# Substitutions in a helical minibinder against a MarR family regulator

The binder covers a surface of a Eubacteriales MarR family transcriptional regulator made up of strands, proline-containing loops and one side of a helix. Nonpolar and aromatic groups share this surface with several charged side chains. The binder has 78 residues and meets the target with two helices. Every structure and outcome described here comes from computation, and nothing has been measured.

Target sequence: MDDFIKWVSVASRHTVMHMDRVMAPYGLNASQYMYIVRVCEQPGLTQDRFLRMFYIHPSNVTRALLALEKQGFLERRPNPKDRRTFCVYPTGKALEVYPIITRLRREWQDVLLADLPPDTRAELQEALRAAALRAVAANQEEEDIPYGDN

Starting binder sequence: GEEQQKLIERLRAGFKRFQKGNLKKQMKVIKKVEAVGESGDDDAEEQLEALAEEFDALLAAYSAATKQYIADMQEARQ

Computed backbone of the complex, before any changes:
Amino acid sequence: MDDFIKWVSVASRHTVMHMDRVMAPYGLNASQYMYIVRVCEQPGLTQDRFLRMFYIHPSNVTRALLALEKQGFLERRPNPKDRRTFCVYPTGKALEVYPIITRLRREWQDVLLADLPPDTRAELQEALRAAALRAVAANQEEEDIPYGDN
Amino acid sequence: GEEQQKLIERLRAGFKRFQKGNLKKQMKVIKKVEAVGESGDDDAEEQLEALAEEFDALLAAYSAATKQYIADMQEARQ
């Protein structure tokens, strides 16, 4: 009946629009705030692990990390276990904005889910997470498909 | 209020002192790892393992302190 893919796309696109607007006063956009959240919650993660946590191409995450480092939100330090890699740490600037980001995310979730009972919200969240992980897994299985038309 | 702001500032200063000390110790471990890697010592692997454990402890302490700081700041701000 309803097109599930359509509504995932609409919700995602408008979440980006909203988060861009509310993050702008803090010098951030929708593509950046989750990196700040992650580094504050798990300081010292290796950059390699960090690159794999966001389900997007690592070059995009690397570019975002460099931008956030230049903006003063995070620092990278050599990883003593593998000197070719870095560990990622929040700065005081990141830690100051972290509670603001958390509040703004929660408020937006409340707008999106305003009419849903708590149990239904939990069920929806878990179903969406499961679908997202199935999509990730399906795309990873196709990465080594040989190229060539016949 | 003024008491809330004083608490927030005290929490920030304490956490900054912890960060500075912990990151300084992390840097010393990194420098020791580099020195061991260049030394050719017979027990280099054992030394590197001990340094890795030291670094893991520093990182665990850093992570725990960061989580506590975030919680304390949330409580201080209500």

Each design is compared with its parent, the best design up to that point.

## The P43 loop and the P78–R83 segment

The first design makes the substitution T66→M in binder helix 2, where threonine rests against target P43. It is predicted to bind more weakly, so the starting design remains the parent. The variant cannot be placed reliably on the target, perhaps because methionine is too long for the available space.

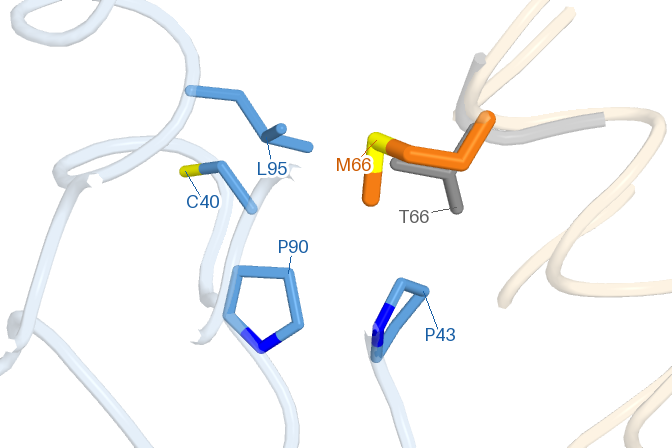
T66→M laid onto the parent's pose, with the old side chain in gray, the new one in orange and target C40, P43, P90 and L95 in blue. Throughout, dashed lines are the polar contacts of just the one model drawn; the text follows the consensus of the predictions, so the two can differ.

In helix 1, I30→F replaces an isoleucine that contacts target P78 and P80. This design comes out far ahead in the prediction and becomes the parent. F30 keeps both prolines and adds target N79, while binder F55 gains contact with target K81. A flat ring probably covers this proline-rich stretch better than a branched side chain.

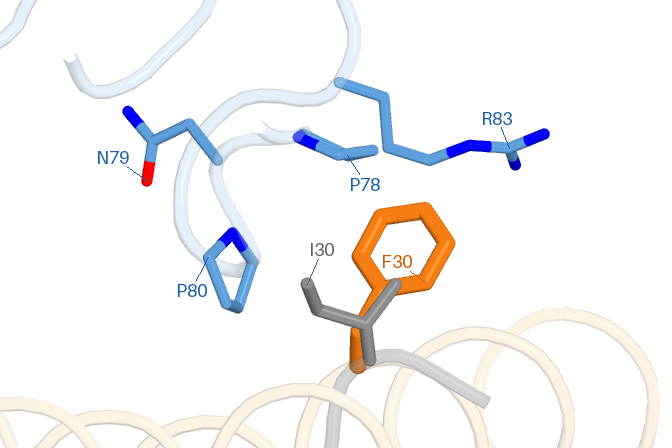
I30→F beside target P78, N79, P80 and R83.

Q19→Y and V33→W together alter two helix 1 residues that only graze target P90 and P80, respectively. The pair is computed to be strongly unfavorable and is dropped. No dependable binding arrangement emerges. Either ring might crowd the interface, but their effects cannot be separated.

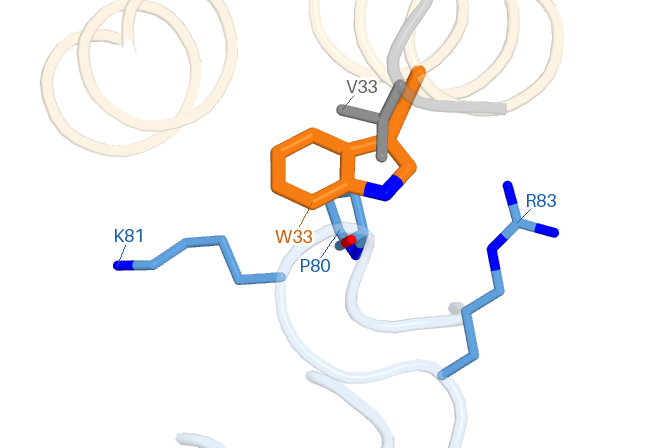
V33→W near target P80, K81 and R83.

The next design combines E34→L, at a glutamate just reaching target R83, with L59→F, at a leucine lying against target G44 and Y89. It is predicted to bind much more weakly and is set aside. Its placement is uncertain. Lost charge near the arginine, added bulk against the glycine, or both could be responsible.

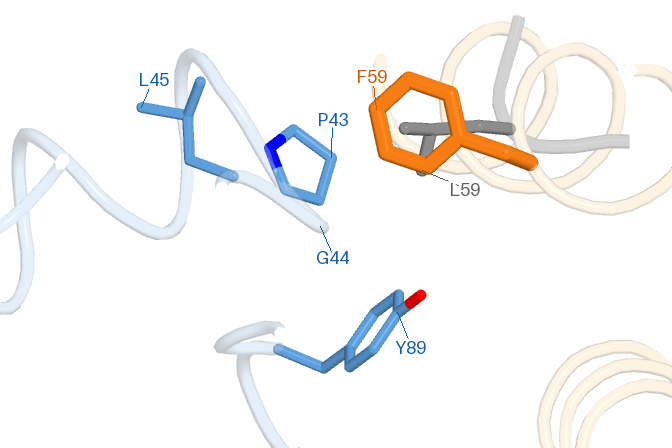
L59→F among target P43, G44, L45 and Y89.

A52→D puts an acid in helix 2 where alanine touches target K81. The design falls far behind in the prediction, and alanine stays. An acid beside a lysine might seem attractive, but no well-defined complex results. Possibly the short carboxylate loses water without forming a good ion pair, or repels nearby binder D56.

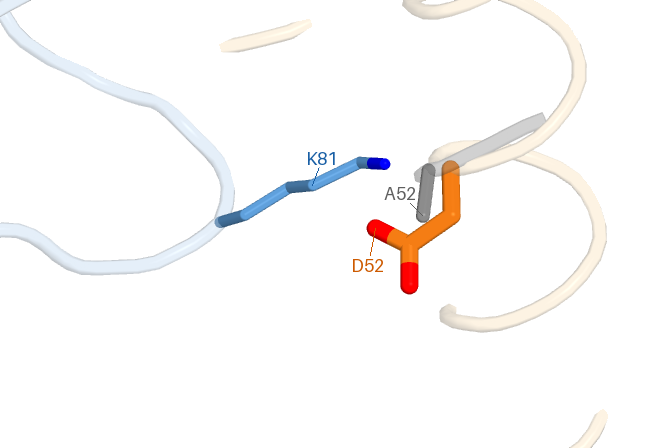
A52→D next to target K81.

## The target's K81, Y89 and E96

L59→V shortens the binder leucine that contacts target G44 and Y89. Predicted binding is about the same, and the parent is retained. Valine only brushes target P43, G44 and Y89, while binder M27 picks up target P78. Close packing at position 59 appears dispensable, or is compensated elsewhere.

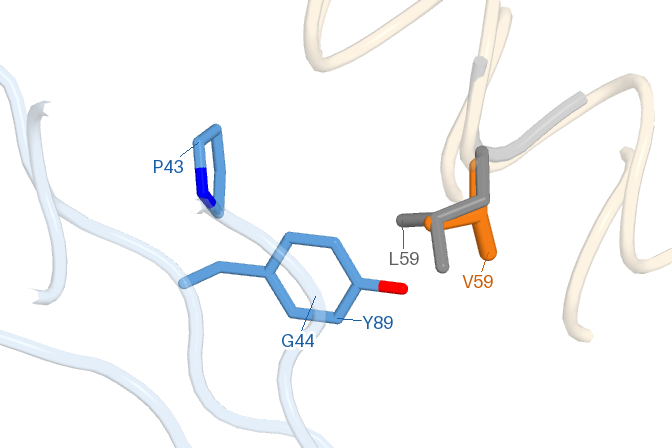
L59→V with target P43, G44 and Y89.

D56→S exchanges the helix 2 aspartate that forms a salt bridge with target K81. The substitution is predicted to destabilize the complex and is not kept. Serine still hydrogen bonds to the lysine, which suggests that a neutral partner cannot replace the attraction between opposite charges.

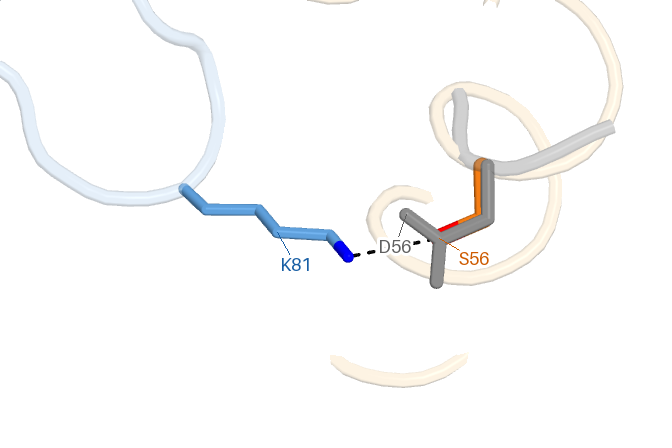
D56→S facing target K81.

Further along helix 2, M73→H changes a methionine in marginal contact with target E96. The design comes out behind in the prediction, so methionine remains. Histidine makes no persistent contact with the target, and so small a change in contacts does not fully explain the loss.

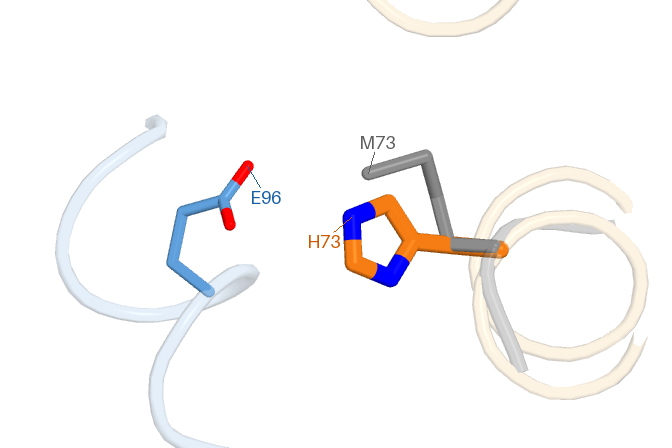
M73→H near target E96.

Y62→W enlarges the binder ring that sits against target P43 and Y89. It is computed to be highly unfavorable, and tyrosine is retained. The modelled binder has no trustworthy position on the target. The larger indole probably fits poorly in a space that suits a single ring.

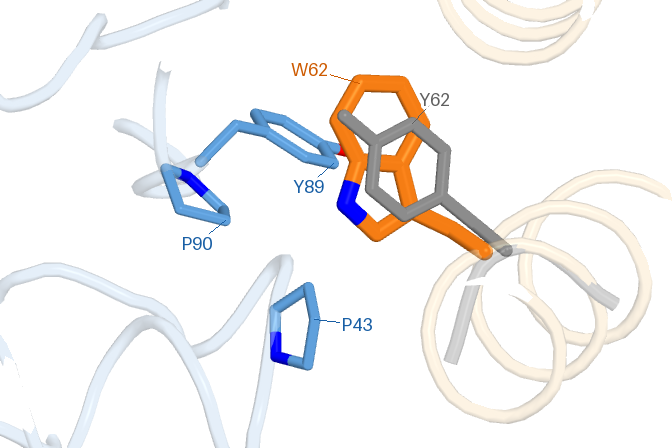
Y62→W laid onto the parent's pose, with target P43, Y89 and P90.

R12→W replaces a helix 1 arginine salt-bridged to target E96, and is paired with M73→H at the methionine grazing that glutamate. The design is predicted to bind far more weakly and is discarded. W12 contacts target G92, H73 skims target P99, and binder R77 also loses its salt bridge to E96. Since M73→H alone costs less, replacing R12 likely adds to the penalty.

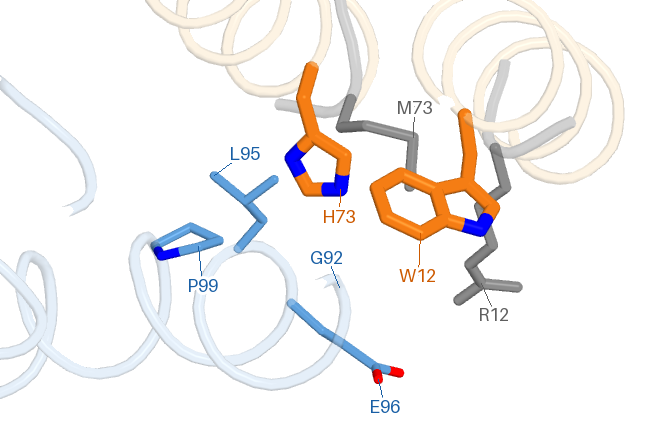
R12→W and M73→H with target G92, L95, E96 and P99.

## The P80 loop and the surface around P43

F55→Y adds a hydroxyl to the binder ring that lies against target P80 and K81. This is predicted to destabilize the complex greatly, and phenylalanine stays. The new contacts cannot be assigned with confidence. One plausible cause is that the hydroxyl would be buried without room or a hydrogen-bond partner.

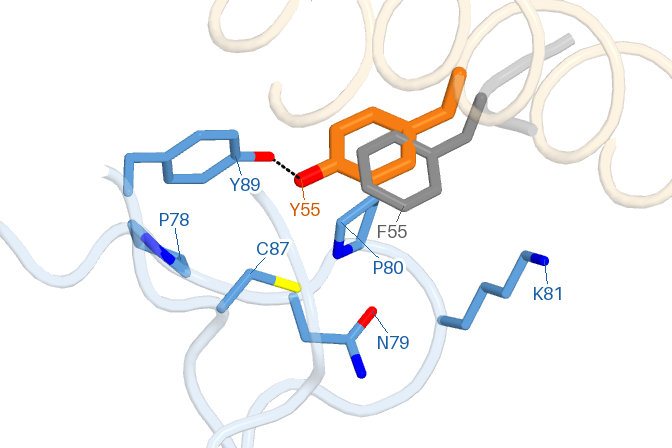
F55→Y amid target P78, N79, P80, K81, C87 and Y89.

G37→E changes a helix 1 glycine with no lasting target contact, and A52→Y simultaneously changes the alanine beside target K81. The design is predicted to bind more tightly, and both substitutions are carried forward. E37 forms a salt bridge with target R83, and Y52 lies against K81. Binder M27 gains target P78, while binder F55 and L59 lose K81 and G44, respectively. The new ion pair and a ring against the lysine could each help, but neither is tested alone.

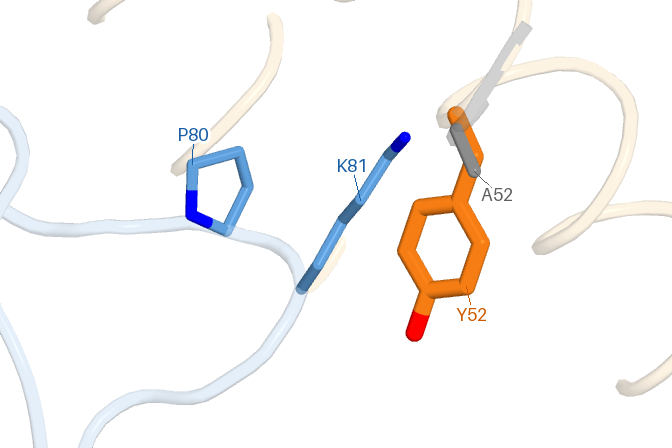
A52→Y beside target P80 and K81.

L59→V is now made in this parent, where the leucine contacts target Y89. The prediction is essentially unchanged, and leucine is kept. Valine again reaches target P43, G44 and Y89 only lightly. Binder V33 gains target P80 as binder Q26 loses its packing against Y89, shifts that may offset each other.

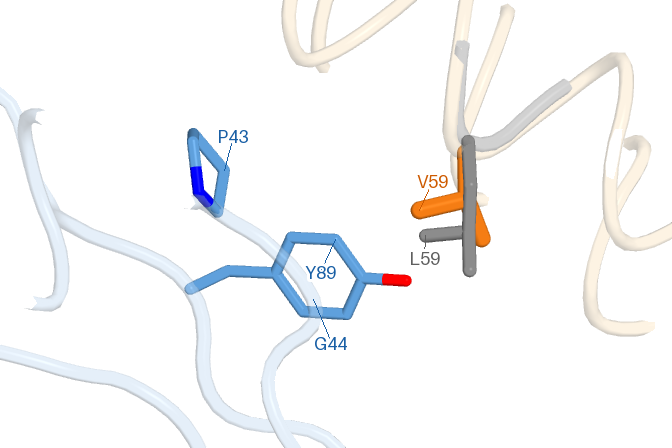
L59→V near target P43, G44 and Y89.

T66→A trims the helix 2 threonine that rests against target P43. The substitution is computed to be favorable, and this design becomes the parent. Alanine contacts target L95 instead, and binder R12, F15 and Q19 gain packing with target E96, G92 and T91, respectively. A small side chain seems to let the helices settle closer, consistent with the penalty for methionine here.

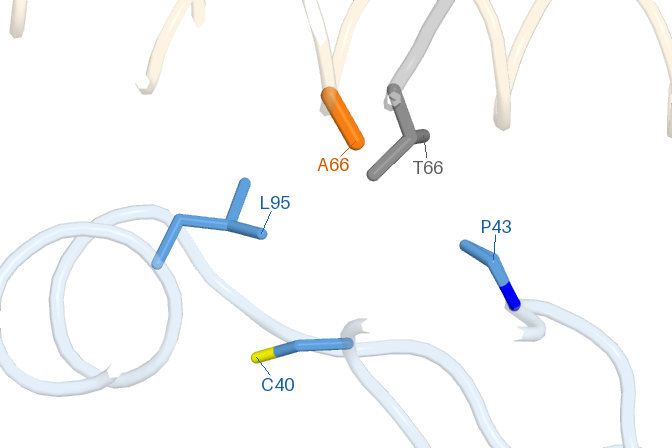
T66→A with target C40, P43 and L95.

## The target's strands and the G92–P99 helix

With A66 in place, L59→V again shortens the leucine against target Y89. The design comes out level in the prediction and is not adopted. Valine makes the same glancing contacts, and binder V33 gains target P80. Agreement across three parents suggests that position 59 accepts either aliphatic residue.

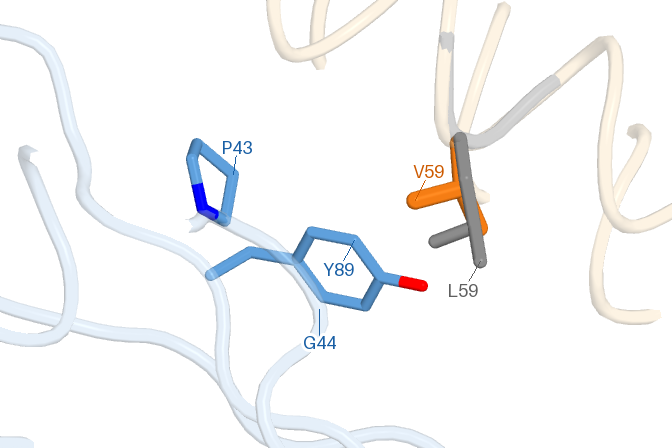
L59→V alongside target P43, G44 and Y89.

L23→K introduces a charge in helix 1 where leucine touches target E75, R77 and Y89. Predicted binding hardly differs, so the parent stands. Lysine forms a salt bridge with E75 and still touches target R77, but leaves Y89. Binder Q19 and N22 gain hydrogen bonds to target R77, and binder Q26 gains packing there, while Q19 and Q26 lose packing with target T91 and Y89. The polar gains apparently balance the lost packing.

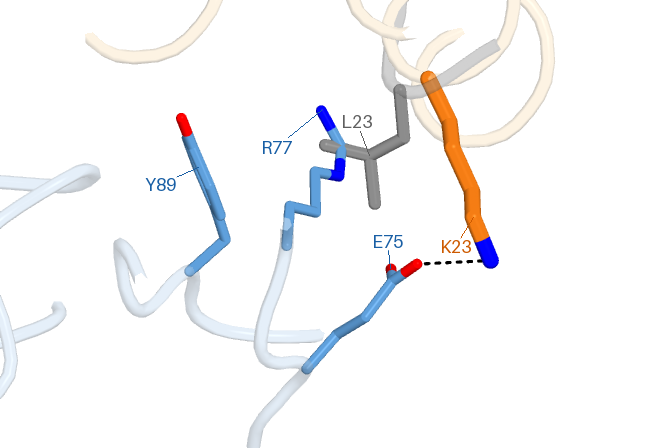
L23→K facing target E75, R77 and Y89.

Y69→F removes the hydroxyl from a helix 2 tyrosine that covers target G92, L95 and E96 and hydrogen bonds to the glutamate. The change is computed to be neutral, and tyrosine stays. Phenylalanine covers the same residues without the hydrogen bond, implying that the ring supplies most of this position's contribution.

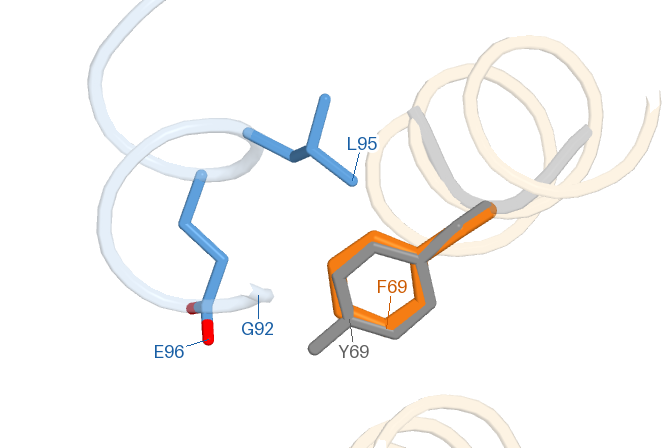
Y69→F against target G92, L95 and E96.

L23→F places a ring at the binder leucine contacting target E75, R77 and Y89. It is predicted to bind about as tightly as the parent and is not carried forward. Phenylalanine keeps those partners. Binder F55 regains target K81, while binder Q19 and Q26 lose packing with target T91 and Y89. This strand surface seems tolerant of quite different side chains.

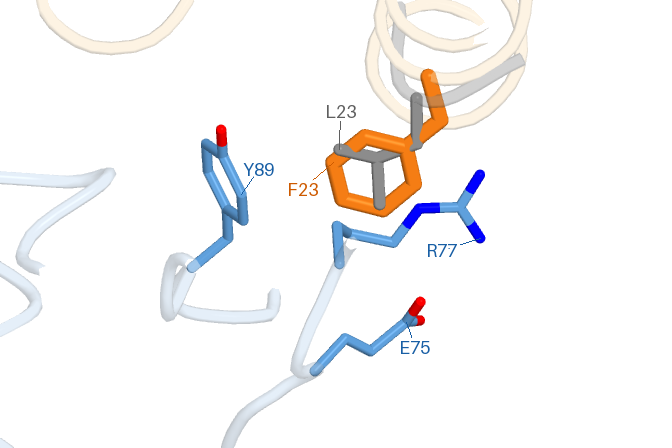
L23→F over target E75, R77 and Y89.

Y52→M and M73→Y alter helix 2 residues that lie against target K81 and E96, respectively. Together they leave the predicted stability about the same, and the parent is kept. M52 contacts target P80 and K81, Y73 contacts E96, and binder F55 regains K81. Target E96 loses its packing with binder R12 and its salt bridge with binder R77. Gains and losses may cancel, although the individual effects are unknown.

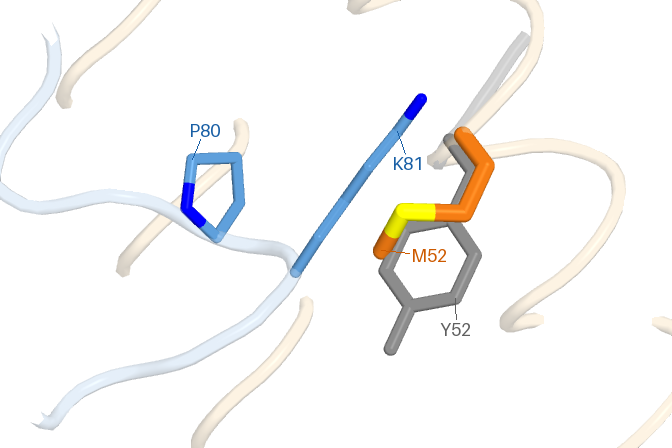
Y52→M beside target P80 and K81.

## The whole interface

The best design overall carries I30→F, G37→E, A52→Y and T66→A, and is predicted to bind far more tightly than the starting design. Its interface is modelled with confidence.

Final binder sequence: GEEQQKLIERLRAGFKRFQKGNLKKQMKVFKKVEAVEESGDDDAEEQLEALYEEFDALLAAYSAAAKQYIADMQEARQ

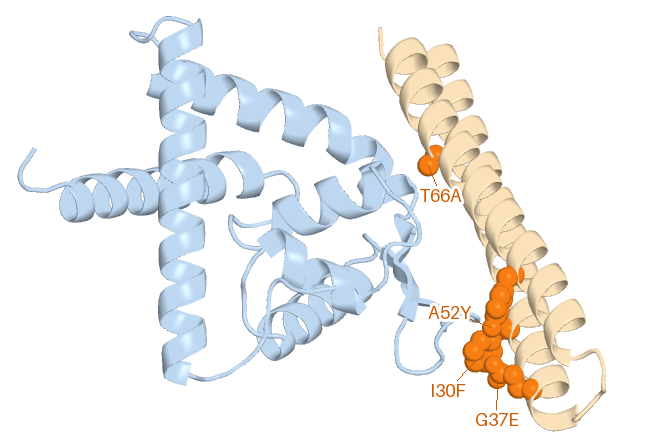
The final complex, with the target in pale blue, the binder in pale orange and the side chains that differ from the start as orange spheres.

The predictions favor a binder that lays well-fitted aromatic rings on this target's prolines and helix. Binder F30 and F55 cover the P80 loop, Y62 sits against target P43, Y89 and P90, and either tyrosine or phenylalanine at position 69 covers target G92, L95 and E96. Binder F15 and I70 add nonpolar contact around L95, and position 66 does best with a small side chain such as alanine.

Complementary charges accompany this packing. Binder D56 pairs with target K81, E34 and E37 with target R83, and binder R12 and R77 with target E96. The evidence is most direct for D56, the only one of these changed alone.

Other binder positions allow some choice: leucine, lysine or phenylalanine at 23, leucine or valine at 59, and, in the combinations tried, tyrosine or methionine at 52. The predictions disfavor methionine at 66, tryptophan at 62, tyrosine at 55, aspartate at 52, serine at 56 and histidine at 73. Large rings at 12, 19, 33 and 59, and leucine at 34, also appear best avoided, though that evidence comes only from paired substitutions.